# An antibody Fv against a response regulator from Actinomycetes

The surface covered by this antibody Fv consists of short helical stretches and a connecting loop, with charged, polar and hydrophobic side chains close together. It belongs to a response regulator transcription factor from Actinomycetes, possibly a single domain of it. All structures and binding effects here are computed, not measured, and may be mistaken.

Target sequence: MAITSGYRRDPGPTPVAGGIHPRSDAEALTERELDGLRLIGRGATNTEIGQELYISEGTVKTHVGRIFSKLGLRDRAAAVVFAFDHGLVRPES

Starting design: VH: QVQLVQSGAEVRKPGASVTVSCKTSGYTFTSYSIVWVRQAPGQGLEWMGVINPKRNTKYFAQKFKGRVTLTRDTSTSTVFMELSSLRSDDTAIYYCARLTKIYYDGDPFFIIDFWGQGTLVTVSS VL: DIVMTQSPLSLPVTPGEAASISCRSSQSLVDSNGTTVLDWYLQKPGQSPQLLIYLLSNRYTGVPHRFSGSGSGTEFTLKISRVEAEDVGVYYCMQSLDGFTFGQGTKVEIK

Structure prediction before any mutation:
């Protein structure tokens, strides 16, 4: 449910064990944060994320920090791995 | 000279769909995104979604996700908004508007600078 | 979600008097670079909205200097130093830090 914001559903992601699971309900990603996580997984810079979501780089930094905190991720590399592991992005080649 | 000209008023029954067009002129169509905002009678403004006509990418308000489709035709510089599964509380004036990037202290921000004239959609229950 | 609350909802004024419109957000609108992402729009009777103030206090092109915006991270004010007849309409604050959310509007009218 939370992964469909702003994106067409098609083709559906391959089922994977465990979707995006917040550490608690209070820590669920917002729609904007989920969109940011997808873009992080595609290798987008903060500038590119801001352009795609129509927000400032300062707002992007805020969202990125909240994503890392809510998912317990220590850095951007971990977030990229997380996005692929949970089927939020597909390899483009 | 920037203009956004919308299609005329529409009447629909609950459960139907409606499409509102927004024809742009006076600027390079693909250089600016178009937002859609509605205003129910006697109420305030509510954002619905945005389309980037160059990349054909879209981003929607959660409330409207699944019911709003945004498309564009670059040959006519026109954006289309379709709202499906209409309810009586979808009666509103629907606006298209241009989203413009500005820079403040070196950072990009976005403002809504030019608006269409609005399209009344009435859903009779 | 960020909730935007305006007061008053109706503001009758005499031409030449100052007017003050308040807007409150449910959370801070300051981004991590210190920029407050809060805009003001005016919708005159029978017209589409128009941008007045962007990023807290910056007047959009052509907006008279009698309009000014100010505020903190969650409390914002639009002031009109000397109201003119052309200033009647509904004023909206809007945040774009997380999604886009308008306040309910403040109707300014001549009494």
């Amino acid at each position: 449910m939370a992964i469909t914001s702003g994106y067409r559903r098609d083709p559906g992601p391959t089922p994977v064990a465990g979707g995006i699971h917040p550490r608690s309900d209070a820590e669920a990603l917002t729609e904007r944060e989920l969109d940011g996580l997808r873009l992080i997984g595609r290798g987008a810079t903060n500038t590119e994320i801001g352009q795609e979501l129509y927000i400032s780089e300062g707002t992007v930094k805020t969202h990125v920090g909240r994503i890392f905190s809510k998912l317990g991720l220590r850095d951007r590399a971990a977030a990229v791995v997380f996005a692929f592991d949970h089927g939020l992005v597909r390899p483009e080649s | 000279q920037v203009q956004l000209v919308q299609s005329g008023a529409e009447v629909r029954k609950p459960g139907a769909s409606v499409t509102v067009s927004c024809k742009t002129s006076g600027y390079t169509f693909t250089s600016y995104s178009i937002v859609w905002v509605r205003q129910a009678p006697g109420q305030g403004l509510e954002w619905m979604g945005v389309i980037n006509p160059k990349r054909n990418t879209k981003y929607f308000a959660q409330k409207f996700k699944g019911r709003v489709t945004l498309t564009r035709d670059t040959s006519t510089s026109t954006v289309f908004m379709e709202l499906s599964s209409l309810r009586s509380d979808d009666t509103a004036i629907y606006y298209c508007a241009r989203l413009t990037k500005i820079y403040y202290d070196g950072d990009p921000f976005f403002i809504i600078d030019f608006w269409g004239q609005g399209t009344l959609v009435t859903v009779s229950s | 979600d960020i909730v935007m609350t305006q007061s008053p909802l109706s503001l009758p004024v005499t031409p030449g008097e100052a007017a003050s419109i308040s807007c409150r957000s449910s959370q801070s609108l300051v981004d991590s670079n210190g920029t407050t992402v809060l805009d003001w729009y005016l919708q005159k009777p029978g017209q589409s909205p128009q941008l007045l103030i962007y990023l807290l206090s910056n007047r959009y092109t052509g907006v008279p200097h009698r309009f000014s915006g100010s505020g903190s991270g969650t409390e914002f004010t639009l002031k009109i130093s000397r109201v003119e007849a052309e200033d009647v309409g509904v004023y909206y604050c809007m945040q774009s830090l997380d999604g886009f959310t308008f306040g309910q509007g403040t109707k300014v009218e001549i009494k």

Binder residues carry H: for the heavy chain or L: for the light chain, and target residues have no prefix. Numbering is sequential along each chain. Each mutant is built on the running best, initially the starting design.

## The Tyr54 loop and its flanks

The first mutant combines H:Lys58Glu, H:Lys101Asp and L:Asp31Glu. H:Lys58 has no steady contact, H:Lys101 grazes Gln51, and L:Asp31 hydrogen-bonds to Ser56 while lying against Gly58. Placed in the running best, the set is predicted to shift binding unfavorably. No reliable pose emerges. The longer glutamate may overshoot Ser56, but the two charge reversals could also be responsible.

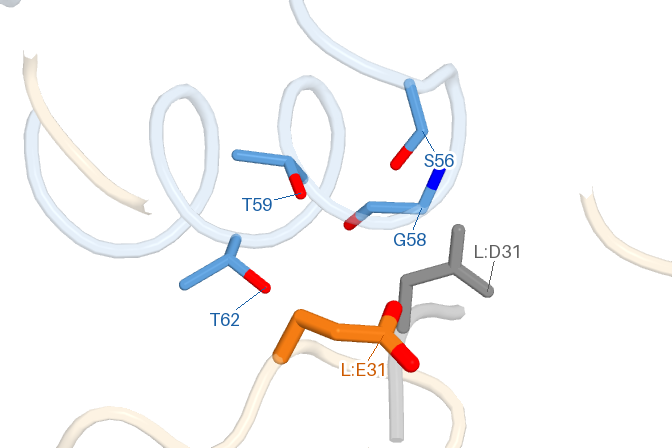
L:Asp31Glu near Ser56, Gly58 and Thr59, with the old side chain gray, the new one orange and target residues blue. Dashes in these pictures mark polar contacts in a single prediction; the text goes by what most predictions agree on, which may be fewer bonds.

H:Ser33Glu, H:Phe110Leu and L:Leu97Pro come next. H:Ser33 hydrogen-bonds to Tyr54, H:Phe110 rests on Tyr54 and Ile55, and L:Leu97 touches Thr59 while its backbone bonds to His63. With these in place, the modelled binder appears to underperform the running best. Its placement is uncertain. Plausible costs include a charge beside Tyr54, a lost aromatic ring and proline's constraint on the backbone.

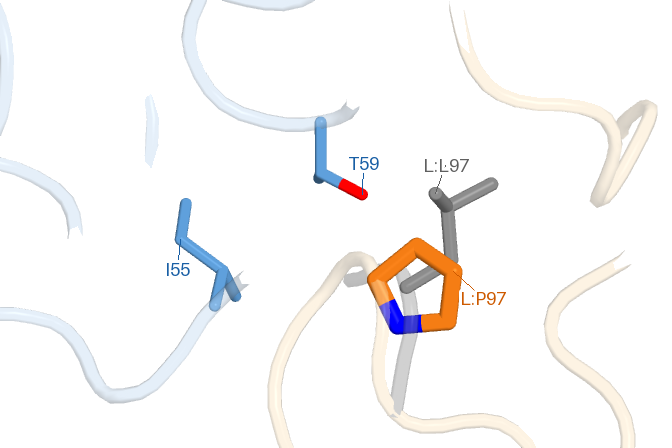
L:Leu97Pro beside Ile55 and Thr59.

Another mutant joins H:Phe110Glu, at the ring covering Tyr54 and Ile55, to L:Asp31Asn, at the Ser56 contact, and L:Phe100Ser, at the fringe of Tyr54. This binder is predicted to engage the target less tightly than the running best does. It finds no dependable pose. A carboxylate probably suits that hydrophobic patch poorly, although no mutation is isolated.

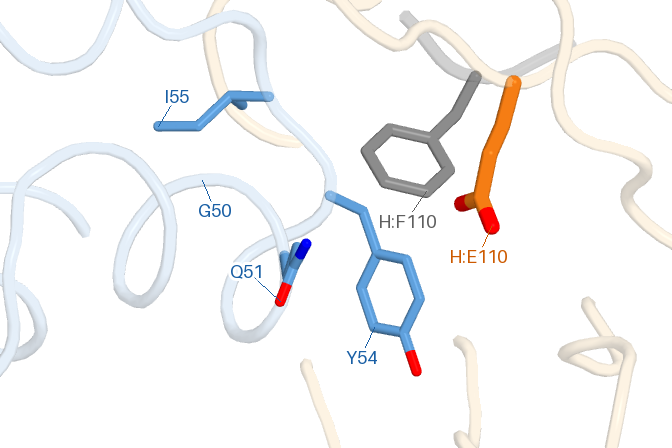
H:Phe110Glu near Tyr54 and Ile55, overlaid on the earlier pose.

## H:Leu99 against Tyr54

H:Leu99Trp alone replaces a CDR-H3 leucine that sits against Tyr54. Following the mutation, the complex is predicted to be less stable. The new contacts cannot be assigned with confidence, but the indole may be too large for the space.

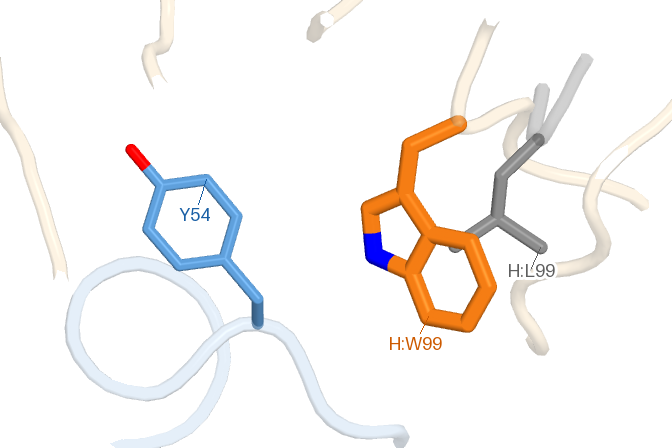
H:Leu99Trp beside Tyr54.

H:Leu99Gln gives the same Tyr54 contact a polar side chain of similar size. The computed binding outcome, relative to the running best, is a loss. Again the pose is unresolved. Together, these single mutations suggest that the site needs both modest bulk and a nonpolar surface.

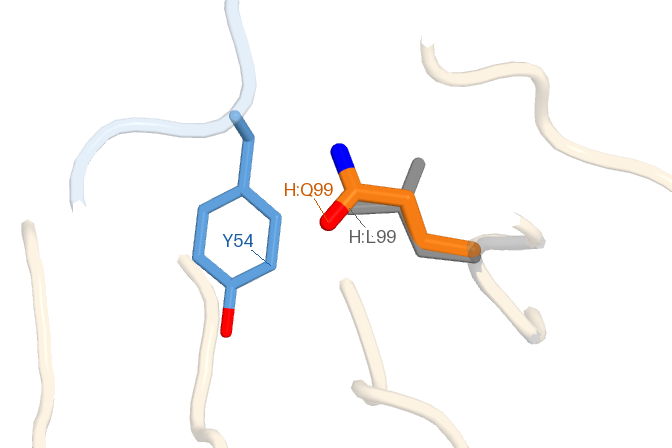
H:Leu99Gln beside Tyr54, overlaid on the earlier pose.

## The loops around the rim

H:Asn52Thr, H:Tyr59Trp and L:Asp98Gln are introduced together. H:Asn52 brushes Tyr54, and L:Asp98 lies against His63. H:Tyr59 hydrogen-bonds to Arg32 and Asp35 and also touches Leu53. In the running best, these mutations shift predicted binding unfavorably. No convincing pose results. Tryptophan lacks the tyrosine's hydroxyl and is wider, which may disturb this polar contact.

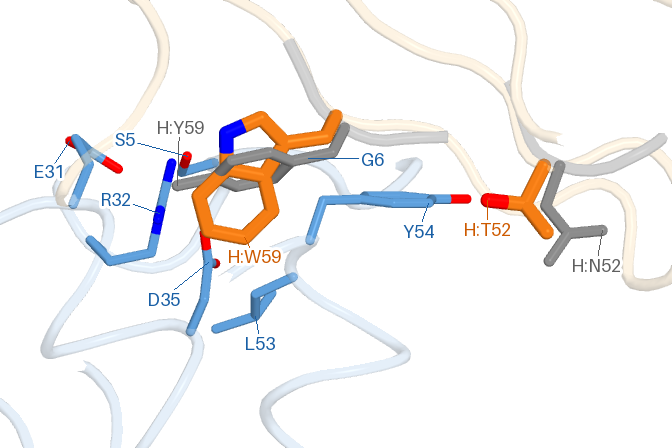
H:Tyr59Trp and H:Asn52Thr near Arg32, Asp35, Leu53 and Tyr54, overlaid on the earlier pose.

L:Asp31Arg and L:Ser32Arg alter the CDR-L1 residues that hydrogen-bond to Ser56 and the Gly58 backbone, respectively, while L:Phe100Tyr alters a marginal Tyr54 contact. With all three, the binder appears in the calculation to fall short of the running best. Its position is poorly defined. Long cationic side chains may fit badly where the backbones approach closely, near the target's own Lys61.

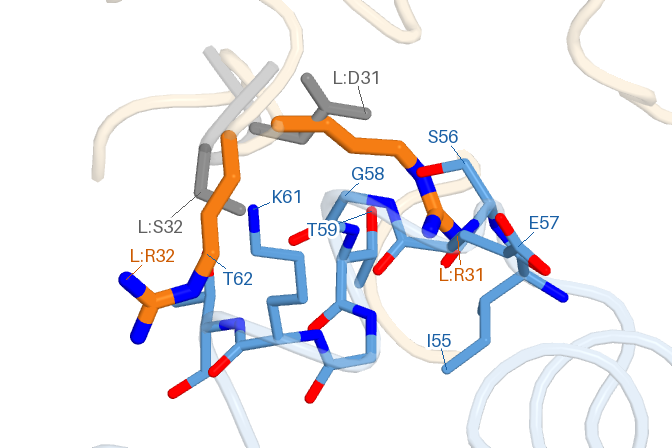
L:Asp31Arg and L:Ser32Arg near Ser56, Gly58 and Lys61, overlaid on the earlier pose.

H:Lys101Ile and H:Pro108Phe accompany a return to L:Asp31Asn. The lysine skims Gln51, the proline skims Ser56 and Glu57, and the aspartate bonds to Ser56. This binder is expected to engage the target about as tightly as the running best does, and it is not carried forward.

H:Ile101 makes no steady contact, while H:Phe108 spreads over Thr47, Gly50, Gln51, Ser56 and Glu57. H:Asp107 gains hydrogen bonds to the backbone of Glu57 and Gly58. L:Asn31 preserves the aspartate's contacts, so the Ser56 bond apparently needs no charge. The added contacts bring no net benefit, for reasons the structure leaves unclear.

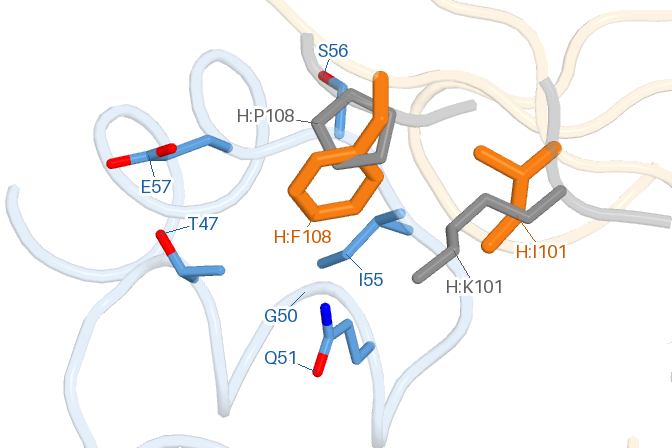
H:Pro108Phe and H:Lys101Ile near Thr47, Gly50, Gln51, Ser56 and Glu57.

H:Leu99Phe, L:Val37Ile and L:Asp98Ser change residues that rest on Tyr54, graze Thr59 and touch His63, respectively. The resulting complex is computed to be less stable. It has no trustworthy pose. Crowding by phenylalanine would agree with the tryptophan result, but the light-chain mutations may contribute.

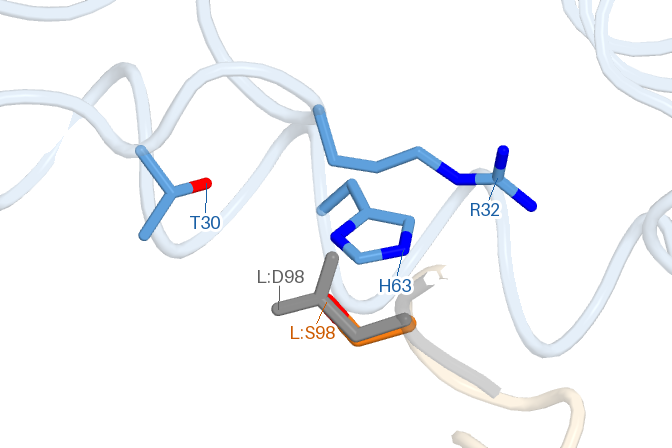
L:Asp98Ser near Thr30, Arg32 and His63.

L:Val37Trp, L:Ser96Asp and L:Gly99Ser affect residues only loosely in contact with Thr59, Ile55 and Arg32, in that order. Against the running best, the predicted outcome is a loss. The binding mode is uncertain. The indole may crowd Thr59, or the aspartate may shed water beside Ile55 without finding a partner.

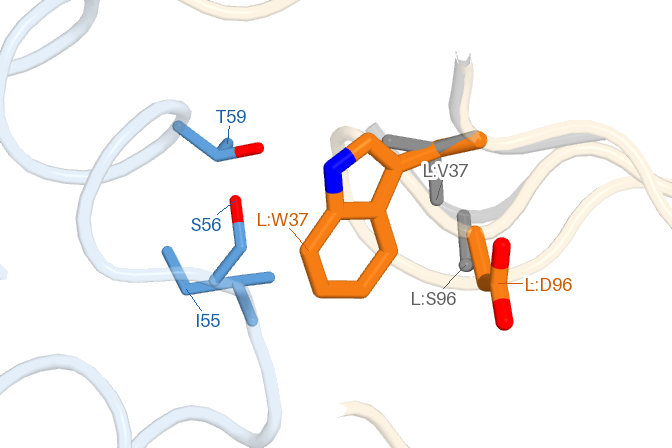
L:Val37Trp and L:Ser96Asp near Ile55, Ser56 and Thr59, overlaid on the earlier pose.

H:Asn52Asp, H:Tyr59Asp and H:Phe109Met replace a glancing Tyr54 contact, the ring spanning Arg32, Asp35 and Leu53, and a ring lying on Ser56. Added to the running best, they are predicted to move binding in an unfavorable direction. No clear pose is found. Besides the loss of aromatic surface, the new carboxylates may be repelled by Glu31, Asp35 or Glu52.

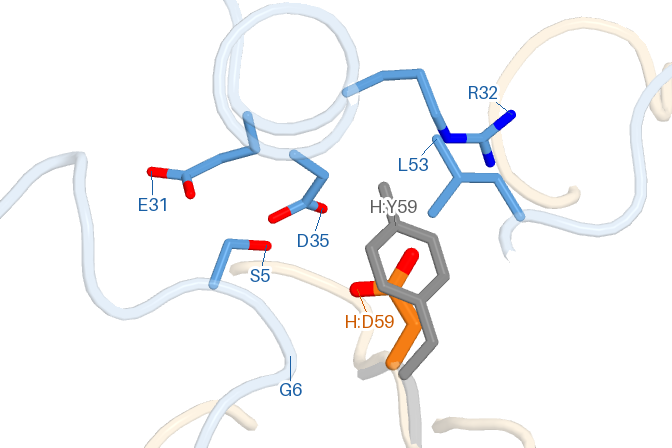
H:Tyr59Asp near Glu31, Arg32, Asp35 and Leu53, overlaid on the earlier pose.

H:Tyr59Phe, L:Asp31Ala and L:Leu97Met alter the tyrosine bonded to Arg32 and Asp35, the aspartate bonded to Ser56, and the leucine on Thr59. With them in place, the modelled binder seems to trail the running best. Its contacts remain undetermined. Neither phenylalanine nor alanine can form the former side-chain hydrogen bonds, a likely cost that cannot be apportioned.

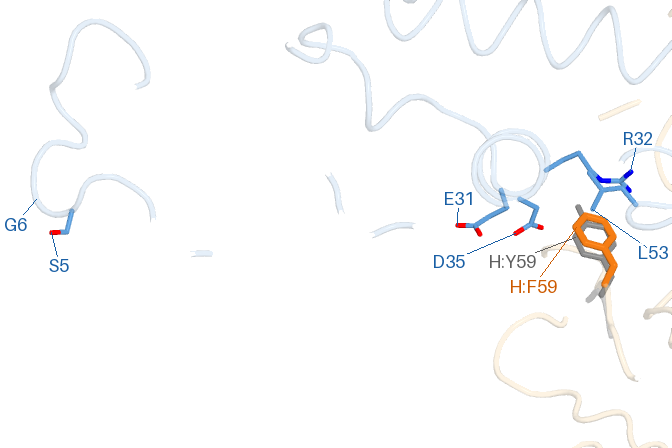
H:Tyr59Phe near Arg32, Asp35 and Leu53.

## CDR-L1 at Gly58

L:Ser32Gly alone removes the side chain from a residue that bonds to the Gly58 backbone, both through its own main chain and through a further hydrogen bond. The mutant is predicted to engage the target more tightly than the running best does, and it takes over that role. Only the main-chain bond remains, so added contacts do not explain the gain. Glycine may let the loop settle more comfortably against the helix.

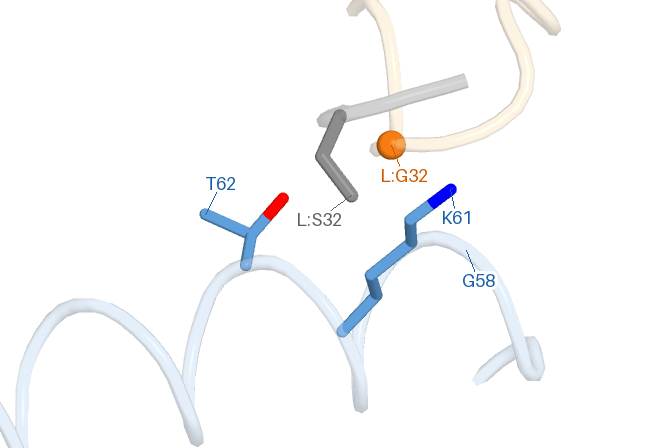
L:Ser32Gly near Gly58, Lys61 and Thr62.

## CDR-H3, CDR-L3 and their neighbors

H:Pro108His, H:Phe110Tyr and L:Leu97Asn are made on this glycine-bearing design. Here the proline touches Glu57, the phenylalanine covers Tyr54 and Ile55, and the leucine meets Thr59 through packing and a backbone hydrogen bond. Following the mutations, the modelled complex is more stable, and all three pass into the running best.

H:Tyr110 keeps the aromatic contacts, and H:His108 only brushes Ile55 and Ser56. L:Asn97 hydrogen-bonds to Thr59 and, through its backbone, to His63. H:Asp107 now lies against Ser56 and Glu57 and bonds to the Glu57 backbone, with their like charges no longer close. L:Asn33 loses contact with Gly58, as does L:Asp98 with His63. A better-seated CDR-H3 may explain the gain, but no single mutation can claim it.

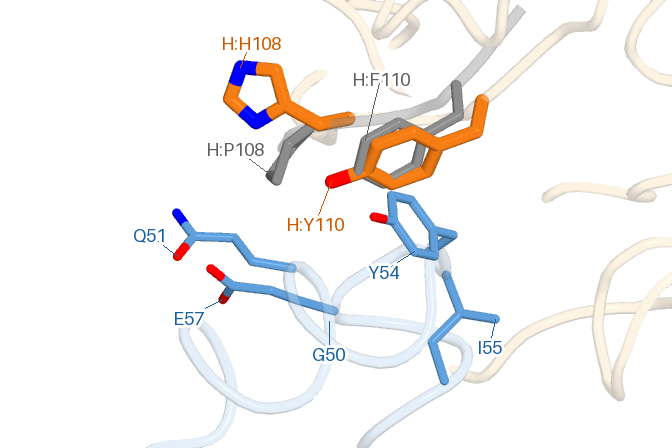
H:Phe110Tyr and H:Pro108His near Gln51, Tyr54, Ile55 and Glu57.

H:Thr100Ser, L:Asn97Leu and L:Gly99Leu follow. The threonine has no steady contact, the asparagine bonds to Thr59 and His63, and the glycine lies just within reach of Arg32. With the running best as the comparison, the predicted outcome is a gain, and this set is carried forward.

L:Leu99 now nestles against Arg32 and Tyr54. The restored L:Leu97 makes a backbone bond to Thr59, and H:Ser100 stays out of steady contact. H:Tyr59 leaves Arg32 and Asp35 to bond with Glu52 and touch Tyr54, while H:Lys101 settles on Gln51. Nonpolar packing around Tyr54, which the earlier serine at L:99 could hardly supply, is a plausible but unisolated cause.

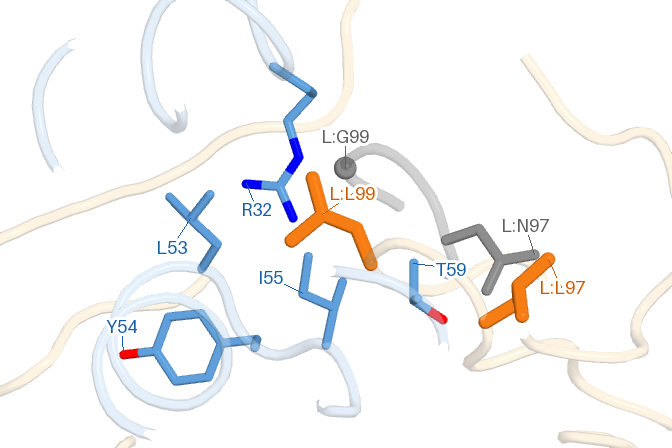
L:Asn97Leu and L:Gly99Leu near Arg32, Tyr54 and Thr59.

H:Tyr59Asp, H:Phe109Tyr and L:Gly32Ile are then combined. H:Tyr59 now bonds to Glu52 and rests on Leu53 and Tyr54, H:Phe109 lies on Ser56, and L:Gly32 pairs with the Gly58 backbone. Placed in the running best, the set is predicted to shift binding sharply for the worse, and it is not kept. No credible pose remains. Aspartate may repel Glu52, and branched isoleucine may obstruct the close backbone approach.

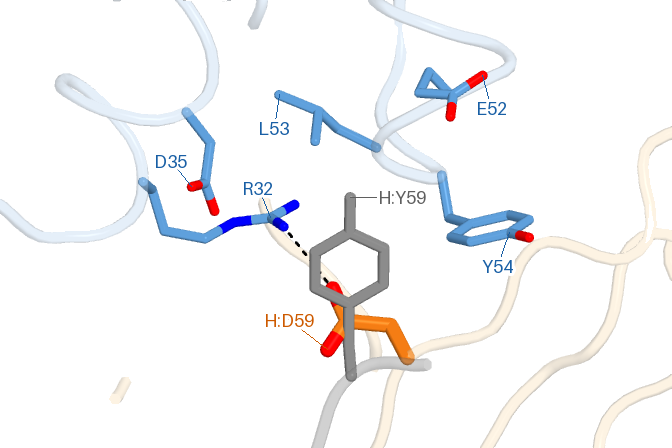
H:Tyr59Asp near Asp35, Glu52, Leu53 and Tyr54.

## The interface as a whole

The best design overall carries H:Thr100Ser, H:Pro108His, H:Phe110Tyr, L:Ser32Gly and L:Gly99Leu. It is predicted to bind far better than the starting design, with moderate confidence in the interface.

Final design: VH: QVQLVQSGAEVRKPGASVTVSCKTSGYTFTSYSIVWVRQAPGQGLEWMGVINPKRNTKYFAQKFKGRVTLTRDTSTSTVFMELSSLRSDDTAIYYCARLSKIYYDGDHFYIIDFWGQGTLVTVSS VL: DIVMTQSPLSLPVTPGEAASISCRSSQSLVDGNGTTVLDWYLQKPGQSPQLLIYLLSNRYTGVPHRFSGSGSGTEFTLKISRVEAEDVGVYYCMQSLDLFTFGQGTKVEIK

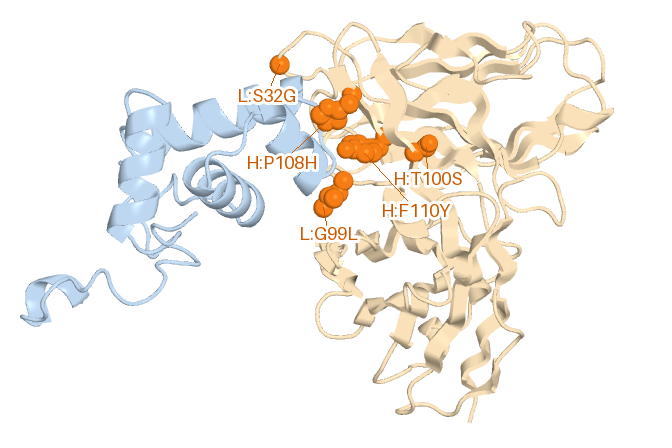
The final complex, with the target pale blue, the binder pale orange and side chains that differ from the start as orange spheres.

The predictions favor a binder that surrounds Tyr54, using a hydrogen-bonding serine at H:33, aliphatic side chains at H:50, H:99 and L:99, and aromatic rings at H:59 and H:110. Leucine at H:99 has the most direct support, since both a bulkier and a more polar replacement lose on their own.

Along Ser56 to Thr59, they favor short polar side chains and backbone hydrogen bonds: aspartate or possibly asparagine at L:31, glycine at L:32, and aspartate at H:107, despite a close approach to the charge of Glu57 in the final model. H:Phe109 covers Ser56, H:His108 bonds to the Ile55 backbone, and L:97 accommodates leucine or asparagine. At the rim, H:Lys65 forms a salt bridge with Glu31, and L:Asp98 with Arg32.

On the weaker evidence of combined mutations, the predictions disfavor new carboxylates beside Tyr54, Ile55 or the target's acidic residues, loss of the tyrosine at H:59, and bulky side chains where CDR-L1 meets Gly58.